The target is a monooxygenase from Actinomycetes, and the sequence used may represent just one domain of it. Its site combines helical and strand surfaces with proline-rich loops, offering nonpolar patches bordered by charged side chains.

Target sequence: MTVTVLMDIPLRADTADVDAAFLHDLPATAGFPGNELTEVLSDESRPGTLTLLTRWASGAAYDEYVAWRRTPEGATRLPDIAAGPPSVRRFSSRLSFDET

Starting binder, an 81-residue minibinder: SDDEPVSADDLAAILEFFPGRFDRVANERRARNGLPPLSPEEAAEELEEFQDSLEEFVEENGATSEEAWEYMLDLLEELAQ

A model of the two together, with the target as the first chain:
Amino acid sequence: MTVTVLMDIPLRADTADVDAAFLHDLPATAGFPGNELTEVLSDESRPGTLTLLTRWASGAAYDEYVAWRRTPEGATRLPDIAAGPPSVRRFSSRLSFDET
Amino acid sequence: SDDEPVSADDLAAILEFFPGRFDRVANERRARNGLPPLSPEEAAEELEEFQDSLEEFVEENGATSEEAWEYMLDLLEELAQ
């Protein structure tokens, strides 16, 4: 059962190179076992926030990814751009429409 | 609201954000004291203890997301000294 995860990241006002942090870290996310999609979104209603959208083949795949990010090998540069705690919402697919 | 305890997913995200900063701060302190950097095994063990401290703080206090974040920043600041 696929899951979609939205992580909202409040950005530091003095951060000069937000994209560099994501470009450093997110290839490993996109290549992690079970990742189906990784995308950084600008929140147009909240200009000081970015949203990291990921989709995973299962909740277990996401949990393994999170566990890896807690290790020294999985460390990110995201603390350098964050003004405060990230906020996470996890979704299971309920209906999907992709026919053309 | 600000009064609700941090969710499991938010806590996991906070814990995800700090390993790189922990490693940098710990090894800068060691260098100032004339010590070599942590070995991979030492780094993993000390990081786990650091993360366990946050988890214990959250459990003992019913910490909000903001409180958990500030606690981690305070721990890093103390480690930097």
């Amino acid at each position: 059962m696929t899951v979609t995860v939205l992580m909202d990241i409040p950005l530091r006002a003095d951060t000069a190179d937000v994209d560099a942090a994501f470009l450093h870290d997110l290839p490993a996310t996109a290549g992690f076992p079970g990742n189906e999609l990784t995308e950084v979104l600008s929140d147009e209603s909240r200009p000081g926030t970015l949203t990291l959208l990921t989709r995973w083949a299962s909740g277990a795949a996401y949990d393994e990814y999170v566990a890896w990010r807690r290790t020294p090998e999985g460390a990110t540069r995201l603390p350098d751009i964050a003004a405060g705690p990230p906020s996470v919402r996890r979704f299971s697919s309920r209906l999907s429409f992709d026919e053309t | 609201s600000d009064d609700e305890p941090v969710s499991a997913d938010d806590l996991a995200a906070i814990l995800e954000f700090f390993p790189g900063r922990f490693d940098r701060v710990a090894n800068e302190r060691r260098a100032r004291n004339g010590l070599p950097p942590l070995s991979p095994e030492e780094a993993a063990e000390e990081l786990e203890e650091f993360q366990d401290s946050l988890e214990e703080f959250v459990e003992e206090n019913g910490a909000t997301s903001e409180e958990a974040w500030e606690y981690m920043l305070d721990l890093l600041e103390e480690l930097a000294q």

All structures and binding outcomes described here were computed, and none was measured. The binder's first helix ran across the site, its second met target R70, T71 and P72, and its third covered the loop around target P85. Every swap was made in the binder, starting from the best design so far.

The first round tried A13L+S65E+E66D. Binder A13, in the first helix, rested on target P86, while S65 and E66, in the third, lay against target P85. The modelled interaction became much weaker, and no reliable bound arrangement emerged. Leucine may have crowded a close fit, or the new carboxylates may have suited the proline poorly.

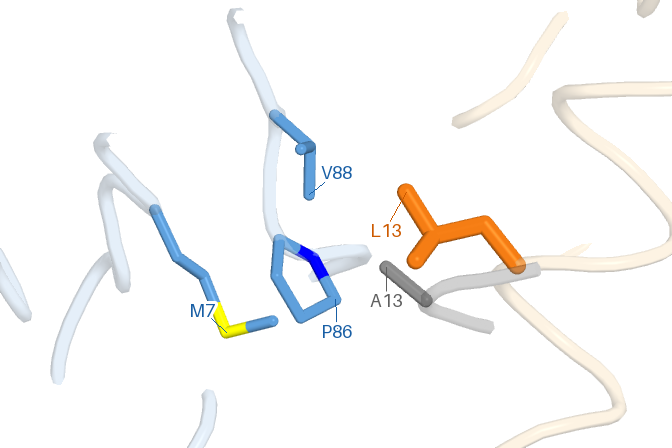
A13L near target M7, P86 and V88, with the old side chain gray, the new one orange and target residues blue. Throughout, dashed lines are the polar contacts of just the one model drawn; the text follows the consensus of the predictions, so the two can differ.

Round two combined A12I+I14V in the first helix, where A12 grazed target V66 and I14 packed against target P85. This variant was predicted to bind far more weakly and could not be placed with confidence. Valine may have covered less of the proline, though added bulk at position 12 could equally have been responsible.

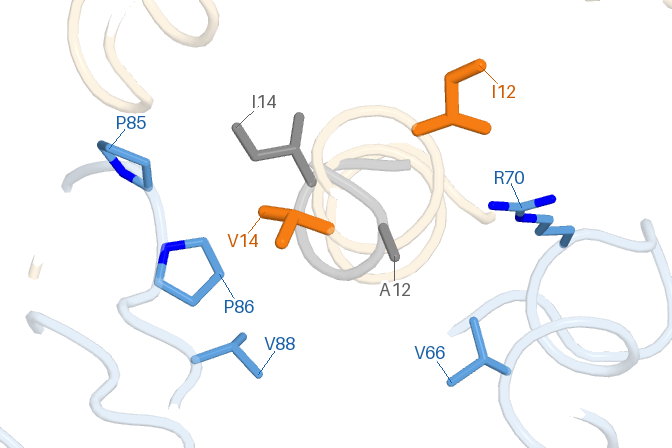
I14V and A12I, with target V66, R70, P85, P86 and V88.

A12V+E66K came next, changing the binder's light touch on target V66 and one of its contacts with target P85. Predicted binding fell sharply, again without a dependable pose. Both replacements tried for A12 were branched near the backbone, which helices tolerate less well than alanine, but the charge reversal at position 66 may also have mattered.

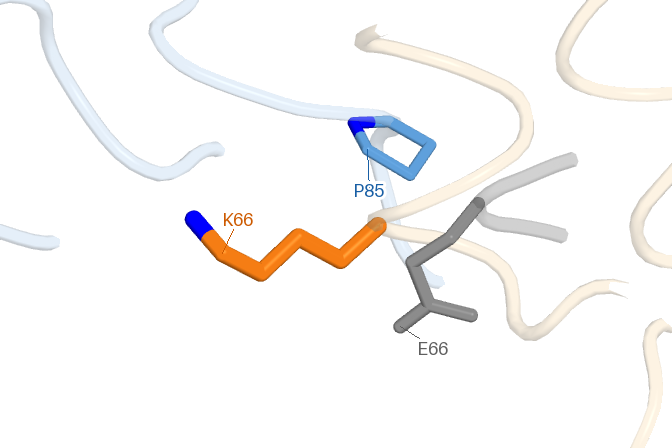
E66K beside target P85.

Round four tested E16W+W69I. Binder E16 lay against target R69, and binder W69 spread over target A82, G84, P85 and P86. The modelled interaction was much weaker. The new tryptophan reached target M7 and Y65 as well as R69, but isoleucine kept only P85, and binder F17 lost target M7 and I9. Removing a broad ring from the loop probably cost more than the new packing repaid.

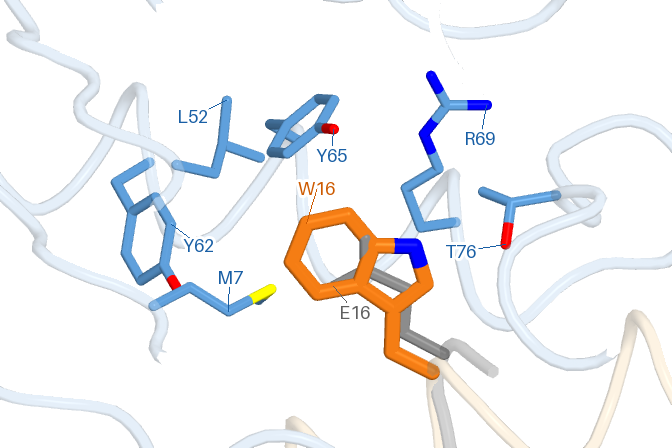
E16W among target M7, Y62, Y65 and R69.

In round five, F17A+S65Q changed a phenylalanine nestled among target M7, I9, L78, P79, A82 and P86, along with the serine on target P85. The prediction was for far weaker binding, with no trustworthy placement. Alanine may have left that nonpolar hollow too empty, or glutamine may have crowded the proline.

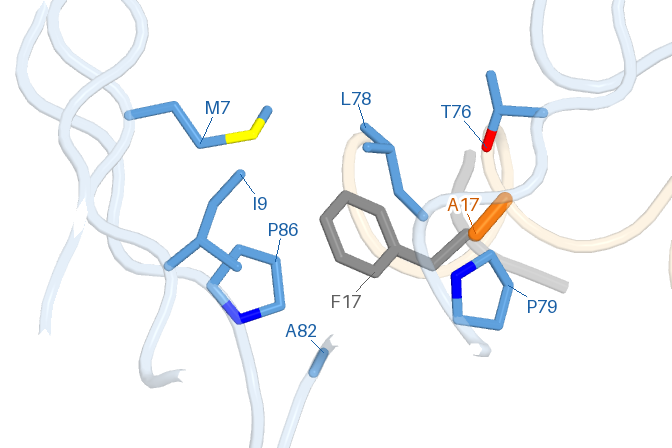
F17A, overlaid on the earlier design's pose, with target M7, I9, L78, P79 and P86.

I14V+G20E+R24L followed, all in the first helix. I14 touched target P85, G20 brushed target A75 and T76, and R24 formed a salt bridge with target D80. The modelled interaction weakened greatly, and the binder's position was uncertain. Leucine could not pair with aspartate and glutamate needed more room than glycine, so either might have added to any cost of shortening I14.

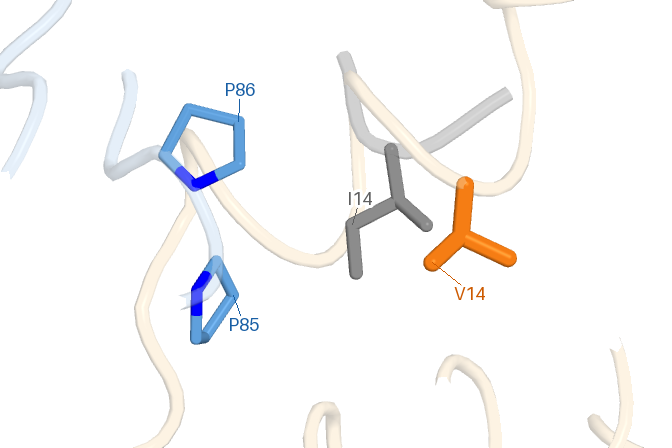
I14V, overlaid on the earlier design's pose, with target P85 and P86.

Round seven made D10L+I14T+R21Q. Binder D10 hydrogen-bonded to the backbone of target V88, and I14 sat on target P85. Binder R21 packed on target P79 and bonded to its backbone, close to the like charge of target R12. Much weaker binding was predicted, with no convincing complex. Losing D10's hydrogen-bonding group and putting a polar residue against P85 were both plausible causes.

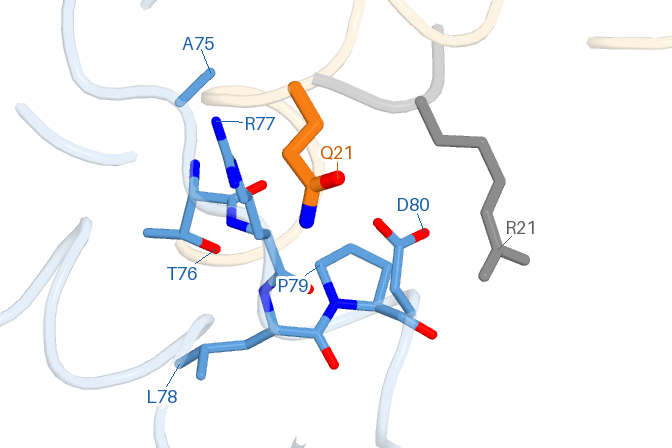
R21Q, overlaid on the earlier design's pose, near target T76, L78, P79 and D80.

Round eight turned to the second helix with A43S+L47K. A43 only skimmed target P72, whereas L47 packed on target T71 and P72. The modelled interaction got weaker. Serine made no lasting contact, lysine hardly reached P72, and binder P19 lost target A75. This patch seemed to prefer a nonpolar cover.

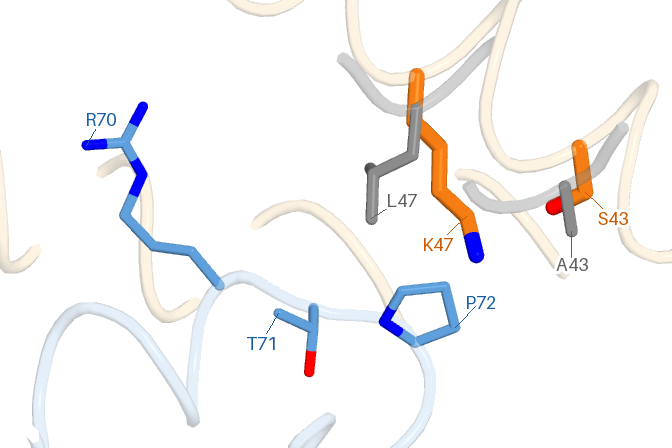
L47K and A43S, with target R70, T71 and P72.

Q51Y+W69L then replaced a glutamine bonded to the backbone of target R70 and the tryptophan covering the target's P85 loop. Predicted binding dropped steeply, and no pose was reliable. A second aliphatic substitute for binder W69 had fared badly, suggesting that its flat ring mattered, although neither swap was tested alone.

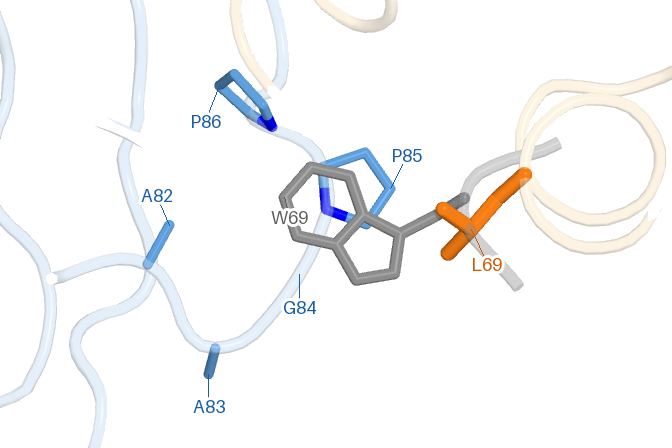
W69L over target A82, A83, G84, P85 and P86.

Round ten tried E16D+L47Y+E55R. Binder E16 touched target R69, L47 covered target T71 and P72, and E55, in the second helix, paired with target R70. The variant was predicted to bind much more weakly, in a shifted pose. D16 met target V66 and formed a salt bridge with R70, but Y47 and R55 made no stable contacts, and binder D9 and D10 lost their hold on target V88 and R90. The new bridge apparently could not offset losses on both sides of the site.

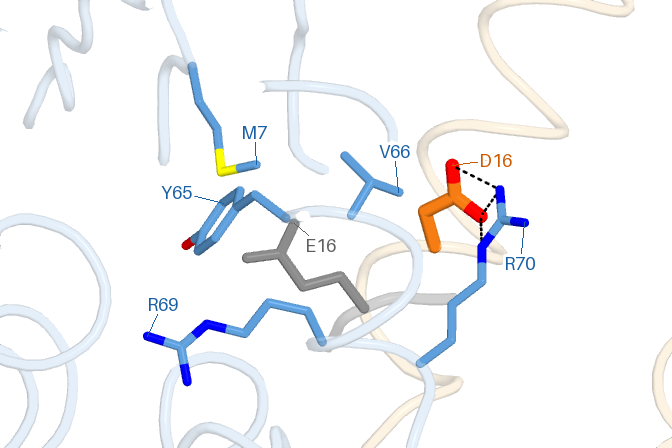
E16D with target M7, Y65, V66, R69 and R70.

In round eleven, D10N+L15I altered the binder's hydrogen bond partner for the target V88 backbone and a leucine lying on target R70. Predicted binding was about the same, so the starting design was retained. Asparagine kept the bond and also touched target S87, while isoleucine still packed on R70. Position 10 appeared to need a hydrogen-bonding group more than a charge.

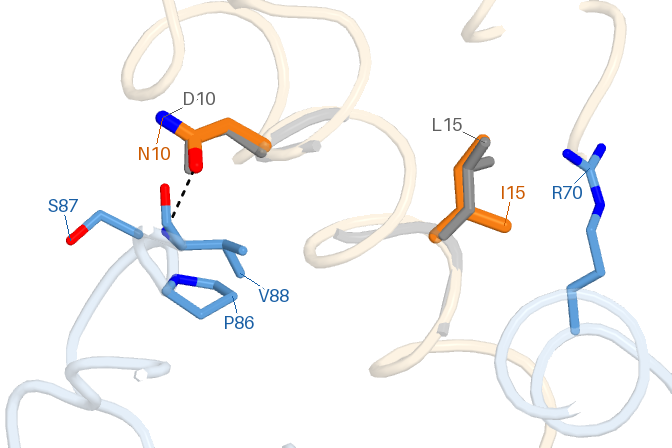
D10N and L15I, with target R70, P86, S87 and V88.

Round twelve paired E16M+E55D, changing the glutamates that lay on target R69 and bridged to target R70. The modelled interaction got stronger, and both swaps were carried forward. Methionine packed against target M7, Y65, V66 and R69, while the shorter D55 scarcely reached R70. A flexible nonpolar chain probably suited this patch well enough to outweigh the lost salt bridge.

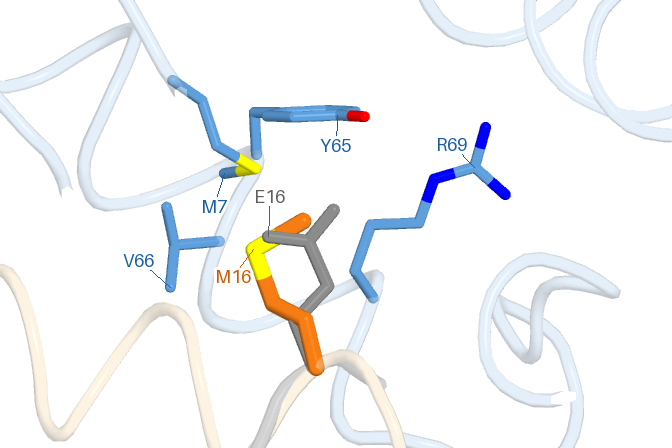
E16M among target M7, Y65, V66 and R69.

F17V+P19V came next. Binder F17 occupied the hollow lined by target M7, I9, L78, P79, A82 and P86, and P19 lay on target R70 and A75. The pair was predicted to bind more tightly and became the best design so far. V17 kept only L78, P79 and P86, while V19 touched the same residues as proline had. Binder Q51 gained a hydrogen bond to R70, W69 traded target A82 for A83, and R24 lost its bridge to target D80. The contacts did not readily explain the gain, though removing proline may have relaxed the helix.

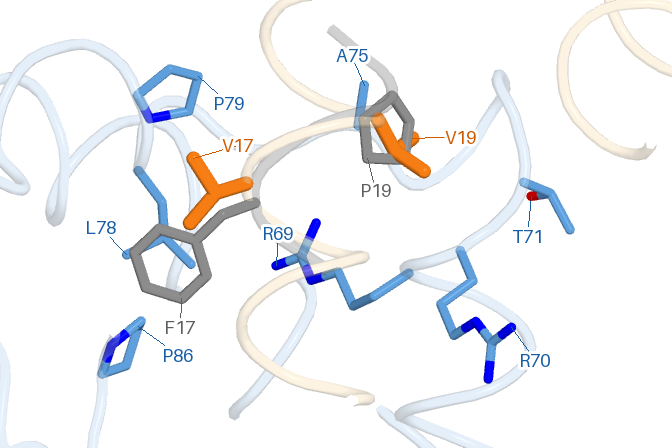
F17V and P19V, with target R70, A75, L78, P79 and P86.

Round fourteen tested L47I+Q51W+E66R. Binder L47 covered target T71 and P72, Q51 hydrogen-bonded to target R70, and E66 touched target P85. Weaker binding was predicted. Isoleucine kept only P72, tryptophan packed on R70 without bonding to it, and arginine stayed on P85. The lost bonds and T71 contact probably outweighed the return of binder R24's salt bridge.

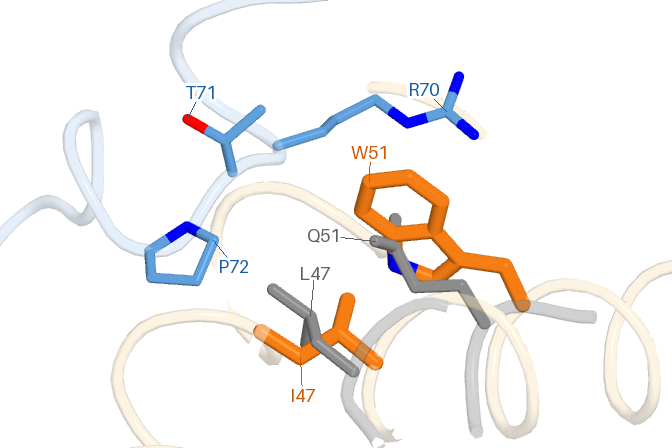
L47I and Q51W beside target R70, T71 and P72.

V19I+R21K changed the valine on target R70 and A75 and the arginine that packed on target P79 and bonded to its backbone. The modelled interaction weakened. Isoleucine kept the same partners, and lysine stayed on P79 but lost both the bond and the close approach to target R12. The missing bond or the extra bulk at position 19 may have been the cost.

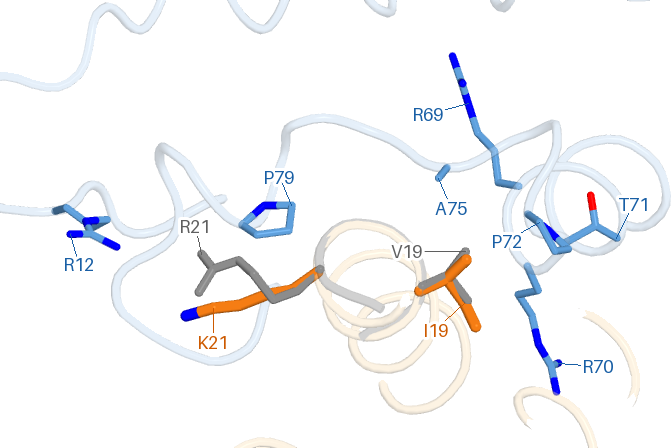
V19I and R21K, with target R12, R70, A75 and P79.

Round sixteen introduced D3N+L15E+D23L. Binder L15 packed on target R70, while D3, in a loop, and D23, in the first helix, had no persistent target contact. Tighter binding was predicted, and all three swaps were kept. E15 added a salt bridge while still packing on R70, L23 reached target P72, and N3 stayed clear. Binder R24 regained target D80 and A43 packed on P72, although D9 neared the like charge of target D63. The new charge pair and proline cover were the likely gains. Binder R21 lost its backbone bond here too, so that bond was evidently dispensable in this design.

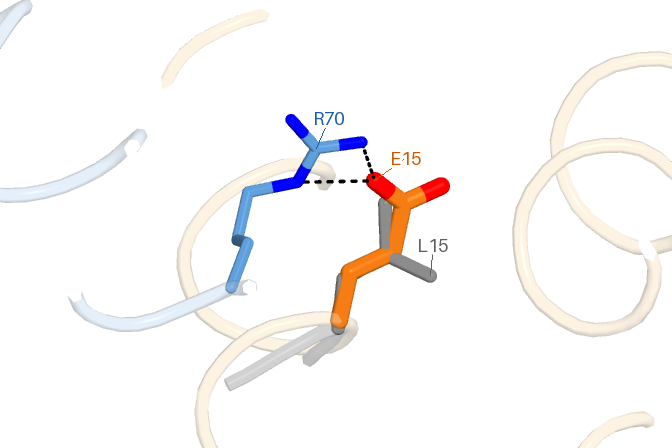
L15E beside target R70.

That design was the best overall, carrying D3N+L15E+E16M+F17V+P19V+D23L+E55D. It had a confidently modelled interface and was predicted to bind far more tightly than the starting binder.

Final sequence: SDNEPVSADDLAAIEMVFVGRFLRVANERRARNGLPPLSPEEAAEELEEFQDSLDEFVEENGATSEEAWEYMLDLLEELAQ

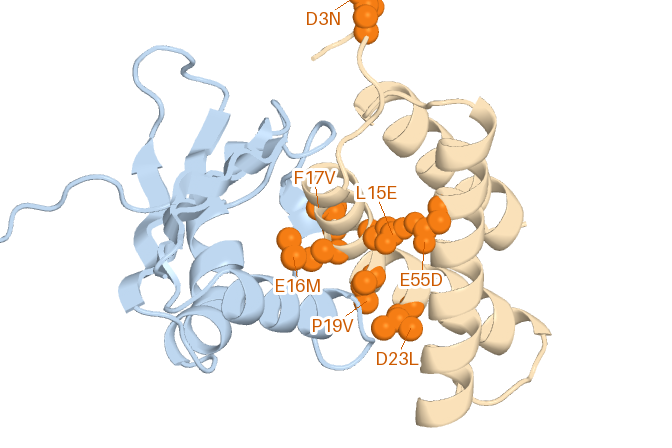
The final complex, with the target pale blue, the binder pale orange and side chains that differ from the start as orange spheres.

Since swaps always came in groups, the preferences at single positions remained inferences. The predictions favored close nonpolar cover of the target's prolines: binder A13, I14 and W69 on P85 and P86, V17 on L78, P79 and P86, and L23 and L47 on P72. They also favored flexible methionine at binder position 16, against target M7 and R69, and valine at 19, against target R70 and A75. The favored polar contacts were binder E15 and Q51 with target R70, D9 with target R90, R24 with target D80, and aspartate or asparagine at binder position 10 with the target V88 backbone. The predictions weighed against variants that enlarged binder A12 or A13, shortened I14, cut position 17 to alanine, or replaced L47, Q51, S65, E66 or W69.